# Mutational analysis of a minibinder against a DUF3303 protein

The target is a DUF3303 domain-containing protein from Actinomycetota.

Target sequence: MLFHITHTHDEHTCPAHNDEVMSKTFAIVVDTLKENVNEVLGAWVDPPGHQFFFVVDADDTAQIFAGLFPVFDVGTAQVKPVGDFAAMMELRKELTS

Starting binder: SEEEYLRLLEYYVRGVRKQVEKAAREFEEFRGFSIEVLLMPGFKVIIVVQKGLAFVIINLHLERLERFSKPEGYDELKSALSEAVRAIQ

Folding the sequences together gives this model.
Amino acid sequence: MLFHITHTHDEHTCPAHNDEVMSKTFAIVVDTLKENVNEVLGAWVDPPGHQFFFVVDADDTAQIFAGLFPVFDVGTAQVKPVGDFAAMMELRKELTS
Amino acid sequence: SEEEYLRLLEYYVRGVRKQVEKAAREFEEFRGFSIEVLLMPGFKVIIVVQKGLAFVIINLHLERLERFSKPEGYDELKSALSEAVRAIQ
Repeated sequence: MLFHITHTHDEHTCPAHNDEVMSKTFAIVVDTLKENVNEVLGAWVDPPGHQFFFVVDADDTAQIFAGLFPVFDVGTAQVKPVGDFAAMMELRKELTS
Repeated sequence: SEEEYLRLLEYYVRGVRKQVEKAAREFEEFRGFSIEVLLMPGFKVIIVVQKGLAFVIINLHLERLERFSKPEGYDELKSALSEAVRAIQ
């Protein structure tokens, strides 16, 4: 099952200006997600928006919770189930044809 | 000591839980959401706002935790919860 993850860090925890925060949290979060979820399909940054984005394949939300542990105390995380757009559009064509 | 710090955190967490319960009773926008205040390993405190498979994790560093435990921080707490609900609604 696919999940979209947004992590928003505050100005005090910006990794671009704090090597210690970067090394303890954001530098390891992709690896920690990989250890706990089935696959990390993508990871992106929006430095002006203070945001990181991930798409993961996981069996349940507990795997994502464990994967995000390194960044729990440096910002806010949002996790939502998502669908593959191409697959959804193909299904819609079948149902309306 | 760590024991004293843990007791302080637990005290604030209980205060935040009461404020969350008040907000959940007062505002219909929180209906249908699970809102939990958790003290995690490493003295980390978070709020988890959840509906189904979607969830938001809100970090509560010590100053924010203390503010949210008190009536003076209620509006700020409610605002944070509303933002979380809108994000996964």

All structures and changes in binding described here are computed, not measured.

## 1. Glutamine in place of Gly42

Glutamine in place of the binder's Gly42 is predicted to enhance affinity. This loop position gains a side chain that rests against target Phe69, where glycine has no stable contact. Binder Val48 also meets target Phe65. Fuller coverage of these aromatic rings probably explains the gain, and this candidate becomes the current lead.

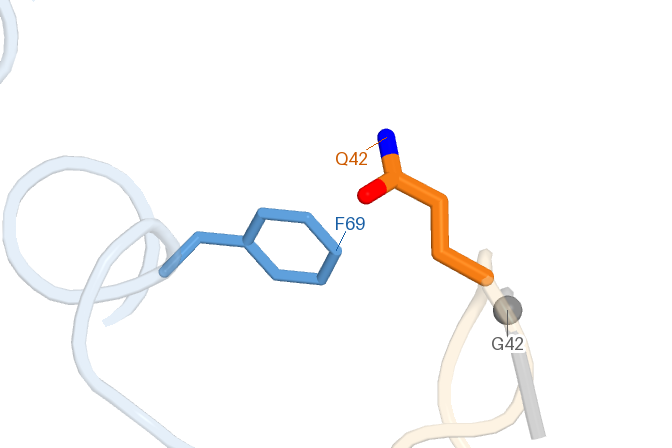
Glutamine in place of Gly42 beside target Phe69, with the old residue gray, the new one orange and the target blue. Here and below, any dashes link polar atoms that lie close in one sampled model; the text counts only contacts that most of the models share.

## 2. Valine in place of Ile88

Introducing valine in place of Ile88 produces a decline in predicted binding. From the binder's third helix, isoleucine grazes target Gln78, Val79 and Lys80, whereas the shorter valine brushes only Lys80. Even this light coverage appears useful, and Ile88 stays.

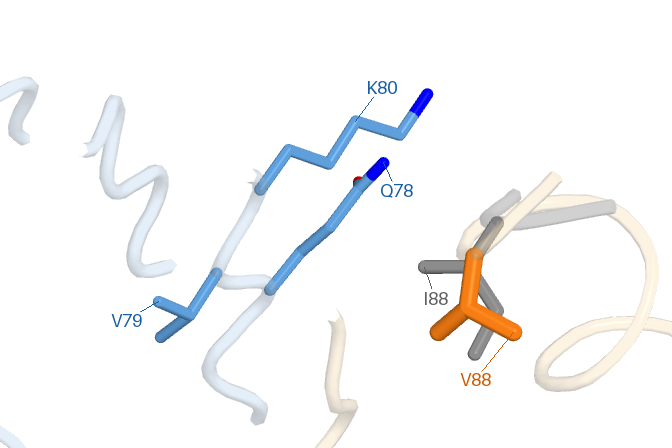
Valine in place of Ile88, with target Gln78, Val79 and Lys80.

## 3. Asparagine in place of Gln50

In silico, affinity with asparagine in place of Gln50 is on par with the current lead. Shortening this side chain on the binder's second strand removes a faint contact with target Thr61, which seems to contribute little. The mutation is not kept.

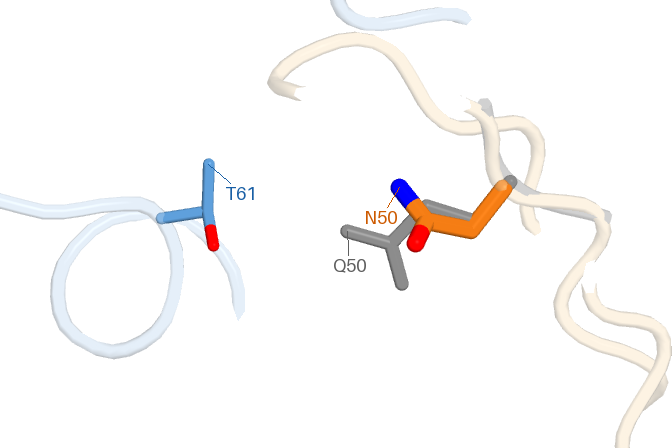
Asparagine in place of Gln50, with target Thr61.

## 4. Isoleucine in place of Leu53

The predicted affinity conferred by isoleucine in place of Leu53 trails that of the current lead by a wide margin. In this binder loop, leucine lies against target Met1, Thr61 and Pro81. Isoleucine trades Thr61 for target Phe3, and binder Asn59 loses contact with target Gly75. The isomers are similarly hydrophobic, so branching next to the backbone may be what spoils the fit. Leu53 stays.

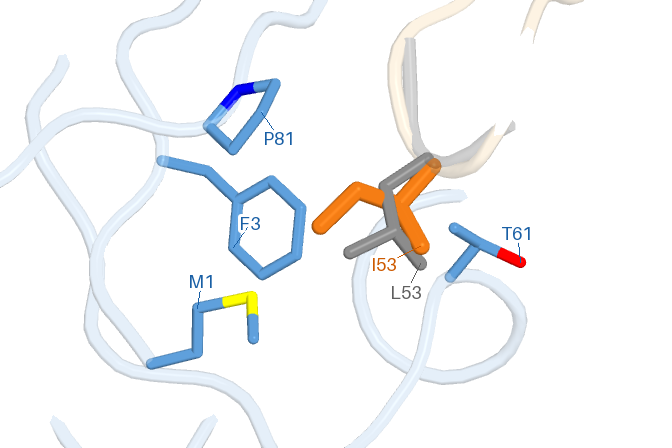
Isoleucine in place of Leu53, with target Met1, Phe3, Thr61 and Pro81.

## 5. Tyrosine in place of Phe55

Tyrosine in place of Phe55 is predicted to reduce affinity. On the binder's third strand, phenylalanine nestles among target Thr61, Ile64 and Val79. Tyrosine keeps the backbone pairing with Val79 and adds hydrogen bonds to the backbone of target Thr61 and Phe65, but its ring contacts Phe65 instead of Ile64. The new bonds may not repay the altered packing and the cost of stripping water from a hydroxyl. Phe55 is retained.

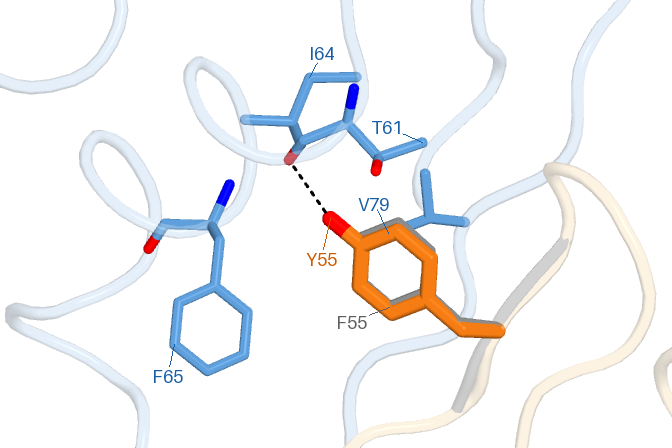
Tyrosine in place of Phe55, with target Thr61, Ile64, Phe65 and Val79.

## 6. Glutamine in place of Asn59

Introducing glutamine in place of Asn59, farther along the same strand, lowers predicted binding. Both residues contact target Phe72, Asp73 and Gly75, but only asparagine forms hydrogen bonds to target Asp10 and the Asp73 backbone. The extra methylene likely carries the amide out of position. Asn59 stays.

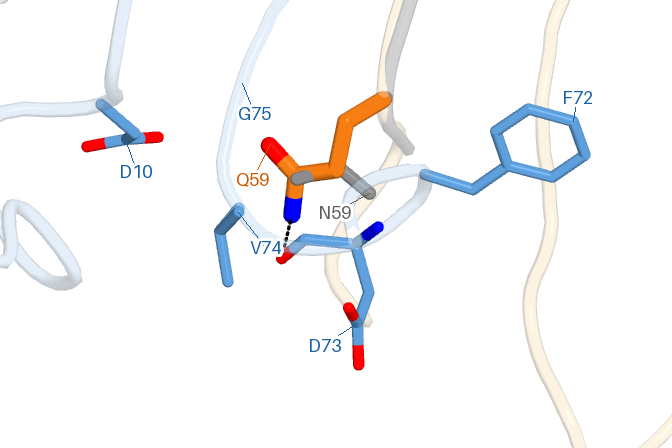
Glutamine in place of Asn59, with target Asp10, Phe72, Asp73 and Gly75.

## 7. Phenylalanine in place of Ile57

In silico, affinity with phenylalanine in place of Ile57 falls far below that of the current lead. Isoleucine, also on the third strand, sits against target Phe65 and Phe72 and pairs its backbone with target Ala77. Phenylalanine preserves these interactions and adds packing with target Leu68 and Ala77, while binder Met40 reaches target Phe69. The contacts do not explain the drop, though a rigid ring may crowd the site. The mutation is discarded.

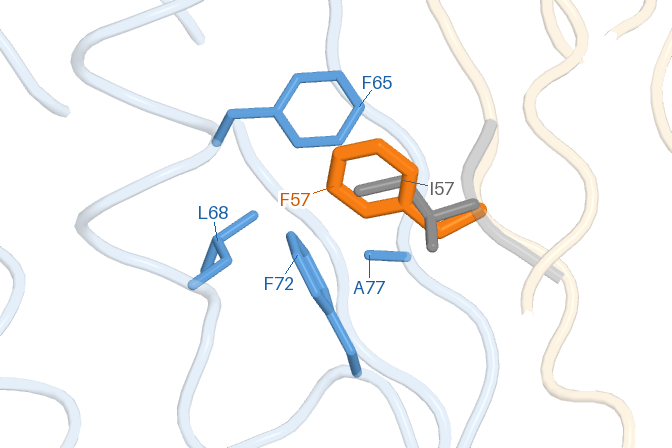
Phenylalanine in place of Ile57, with target Phe65, Leu68, Phe72 and Ala77.

## 8. Glutamate in place of Gln42

The predicted affinity conferred by glutamate in place of Gln42 exceeds that of the current lead. The side chains are similar in shape and both lean on target Phe69. The added charge may matter, but no new contact accounts for the gain. Glu42 is carried forward.

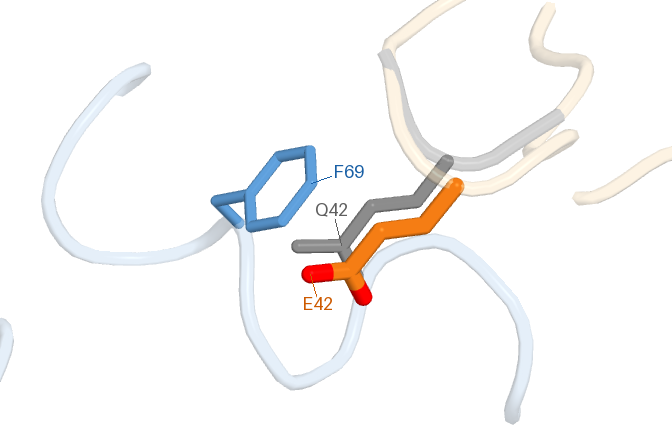
Glutamate in place of Gln42, with target Phe69.

## 9. Glutamate in place of Met40

Glutamate in place of Met40 is predicted to enhance affinity. From the binder's first strand, both residues contact target Phe65 and Phe72, and with glutamate present, binder Lys44 also meets Phe72. Glutamate's methylenes may preserve the packing while its carboxylate helps position that lysine. This candidate becomes the current lead.

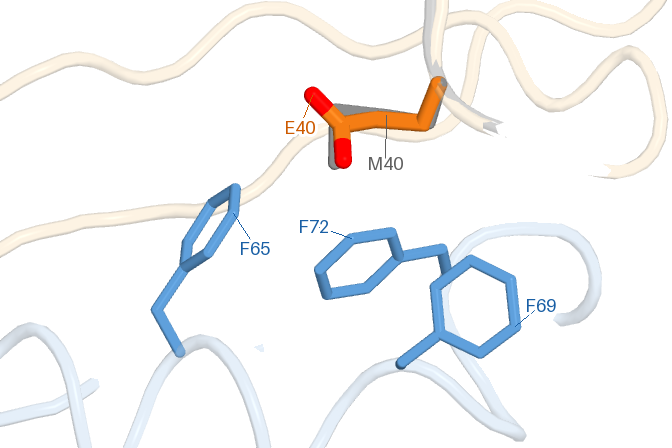
Glutamate in place of Met40, with target Phe65, Phe69 and Phe72.

## 10. Valine in place of Leu65

Introducing valine in place of the binder's Leu65 gives essentially no shift in predicted binding. The position lies in the second helix, and neither residue has a lasting contact with the target. The current lead is unchanged.

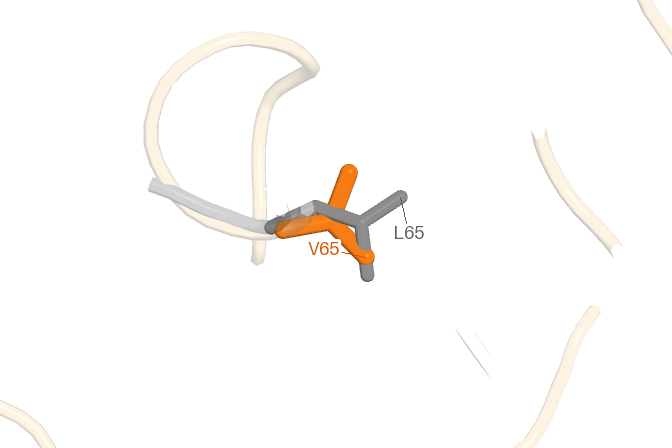
Valine in place of binder Leu65, with no target residue close enough to be drawn.

## 11. Leucine in place of Ile57

In silico, affinity with leucine in place of Ile57 roughly matches the current lead. Leucine keeps isoleucine's interactions and adds packing with target Leu68 and Ala77, while binder Leu38 meets target Phe65. Phenylalanine reaches the same target residues yet fares much worse, suggesting that side-chain size and shape matter more here than added contacts. Ile57 stays.

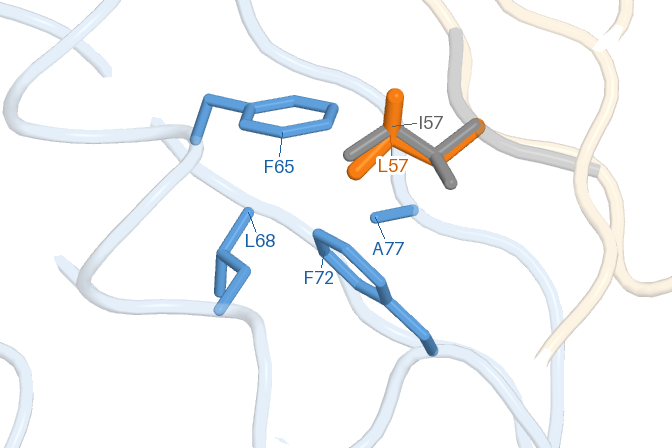
Leucine in place of Ile57, with target Phe65, Leu68, Phe72 and Ala77.

## 12. Tyrosine in place of Glu40

The predicted affinity conferred by tyrosine in place of Glu40 trails that of the current lead. The ring keeps target Phe72 but contacts Phe69 instead of Phe65. Binder Phe55 gains target Phe65 as binder Ile46 loses it, and binder Leu53 parts from target Thr61. The bulky ring seems to unsettle packing across the interface, and Glu40 is retained.

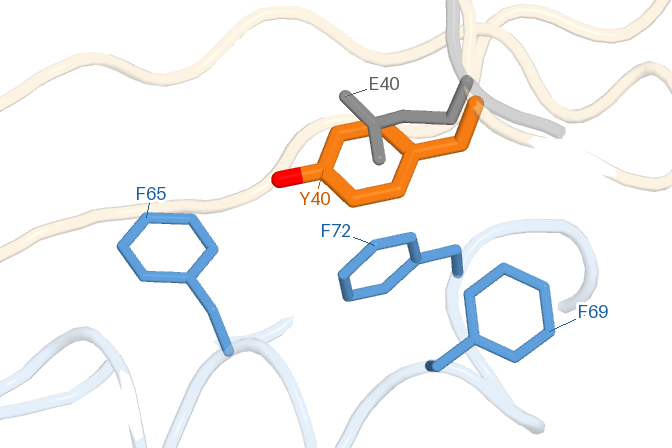
Tyrosine in place of Glu40, with target Phe65, Phe69 and Phe72.

## 13. Alanine in place of Lys44

Alanine in place of Lys44 is predicted to reduce affinity sharply. From the binder's second strand, lysine forms a salt bridge with target Asp73, donates a hydrogen bond to the target Phe69 backbone, and lies along Phe69, Phe72 and Asp73. Alanine merely grazes Phe72 and Asp73. Losing charge and reach together likely explains the large effect. Lys44 stays.

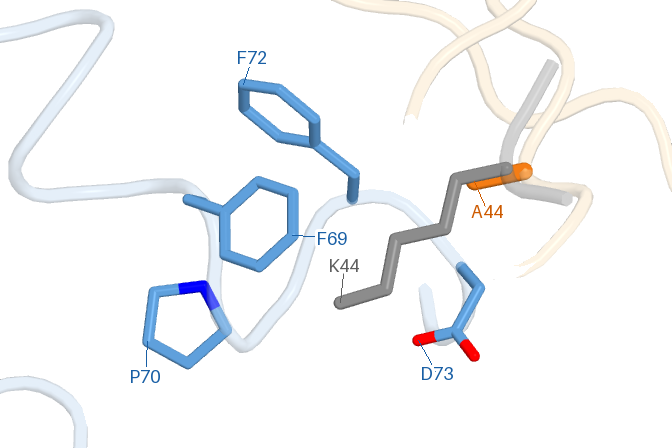
Alanine in place of Lys44, with target Phe69, Pro70, Phe72 and Asp73.

## 14. Glutamate in place of Gln50

Introducing glutamate in place of Gln50 leaves predicted binding about the same. Both residues skim target Thr61. Binder Asn59 loses its hydrogen bond to target Asp10 without evident cost, so its bond to the target Asp73 backbone may be the more important one. The mutation is not kept.

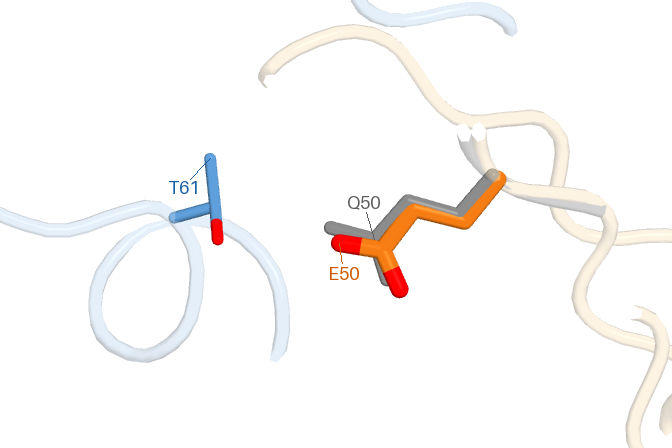
Glutamate in place of Gln50, with target Thr61.

## 15. Valine in place of Glu40

In silico, affinity with valine in place of Glu40 declines relative to the current lead. Valine keeps target Phe72 but loses target Phe65, and binder Lys44 no longer packs with Phe72. Tyrosine also misses Phe65, suggesting that a long, flexible side chain best spans both rings. Glu40 stays.

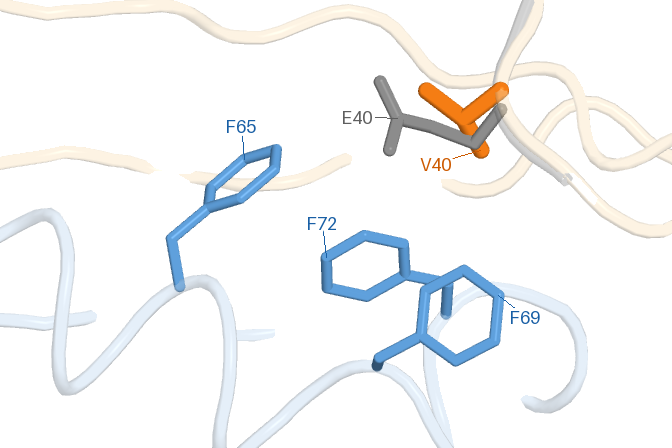
Valine in place of Glu40, with target Phe65, Phe69 and Phe72.

## 16. Methionine in place of Leu53

The predicted affinity conferred by methionine in place of Leu53 about equals that of the current lead. Methionine preserves the contacts with target Met1, Thr61 and Pro81. Like leucine, and unlike isoleucine, it has no branch next to the backbone, which may be why it fits. Leu53 is retained.

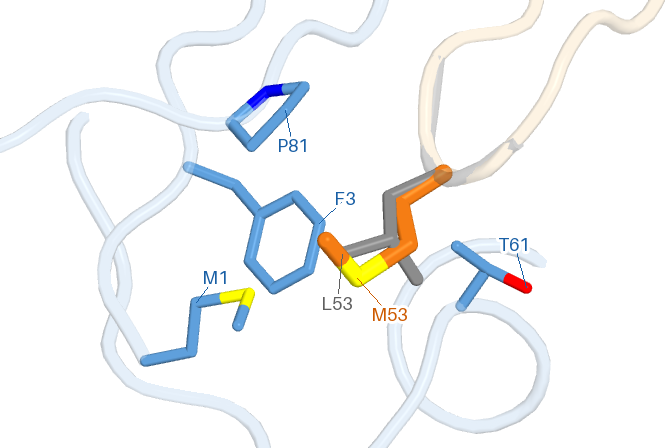
Methionine in place of Leu53, with target Met1, Phe3, Thr61 and Pro81.

## Final design and target preferences

The best design is candidate 9, with glutamate in place of both Met40 and Gly42. Its predicted binding is far better than that of the starting binder, and its interface is modelled with confidence.

Final binder: SEEEYLRLLEYYVRGVRKQVEKAAREFEEFRGFSIEVLLEPEFKVIIVVQKGLAFVIINLHLERLERFSKPEGYDELKSALSEAVRAIQ

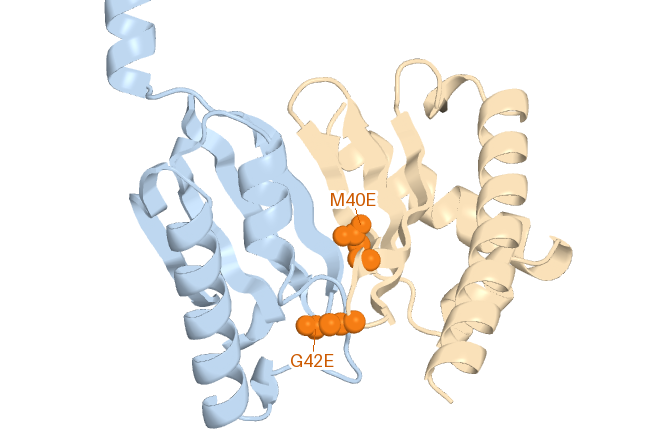
The final complex, with the target pale blue, the binder pale orange and the side chains that differ from the start as orange spheres.

The predictions favor a binder that pairs a strand with the target and covers the adjacent aromatic patch. Binder Phe55 and Ile57 provide the backbone pairing, with target Val79 and Ala77. Phenylalanine is preferred at binder position 55, isoleucine or leucine at 57, and leucine or methionine at 53. Over target Phe65, Phe69 and Phe72, glutamate is the best residue tried at binder positions 40 and 42, while binder Ile46 and Val48, neither of them varied, add hydrophobic packing.

Around target Asp73, the predictions favor the long, positive Lys44 and the short amide of Asn59 on the binder. Isoleucine is preferred to valine at binder position 88, whereas positions 50 and 65 tolerate the mutations tried. The costliest mutations in the models are isoleucine at 53, phenylalanine at 57 and alanine at 44. Tyrosine at 40 or 55, valine at 40 and glutamine at 59 are also disfavored.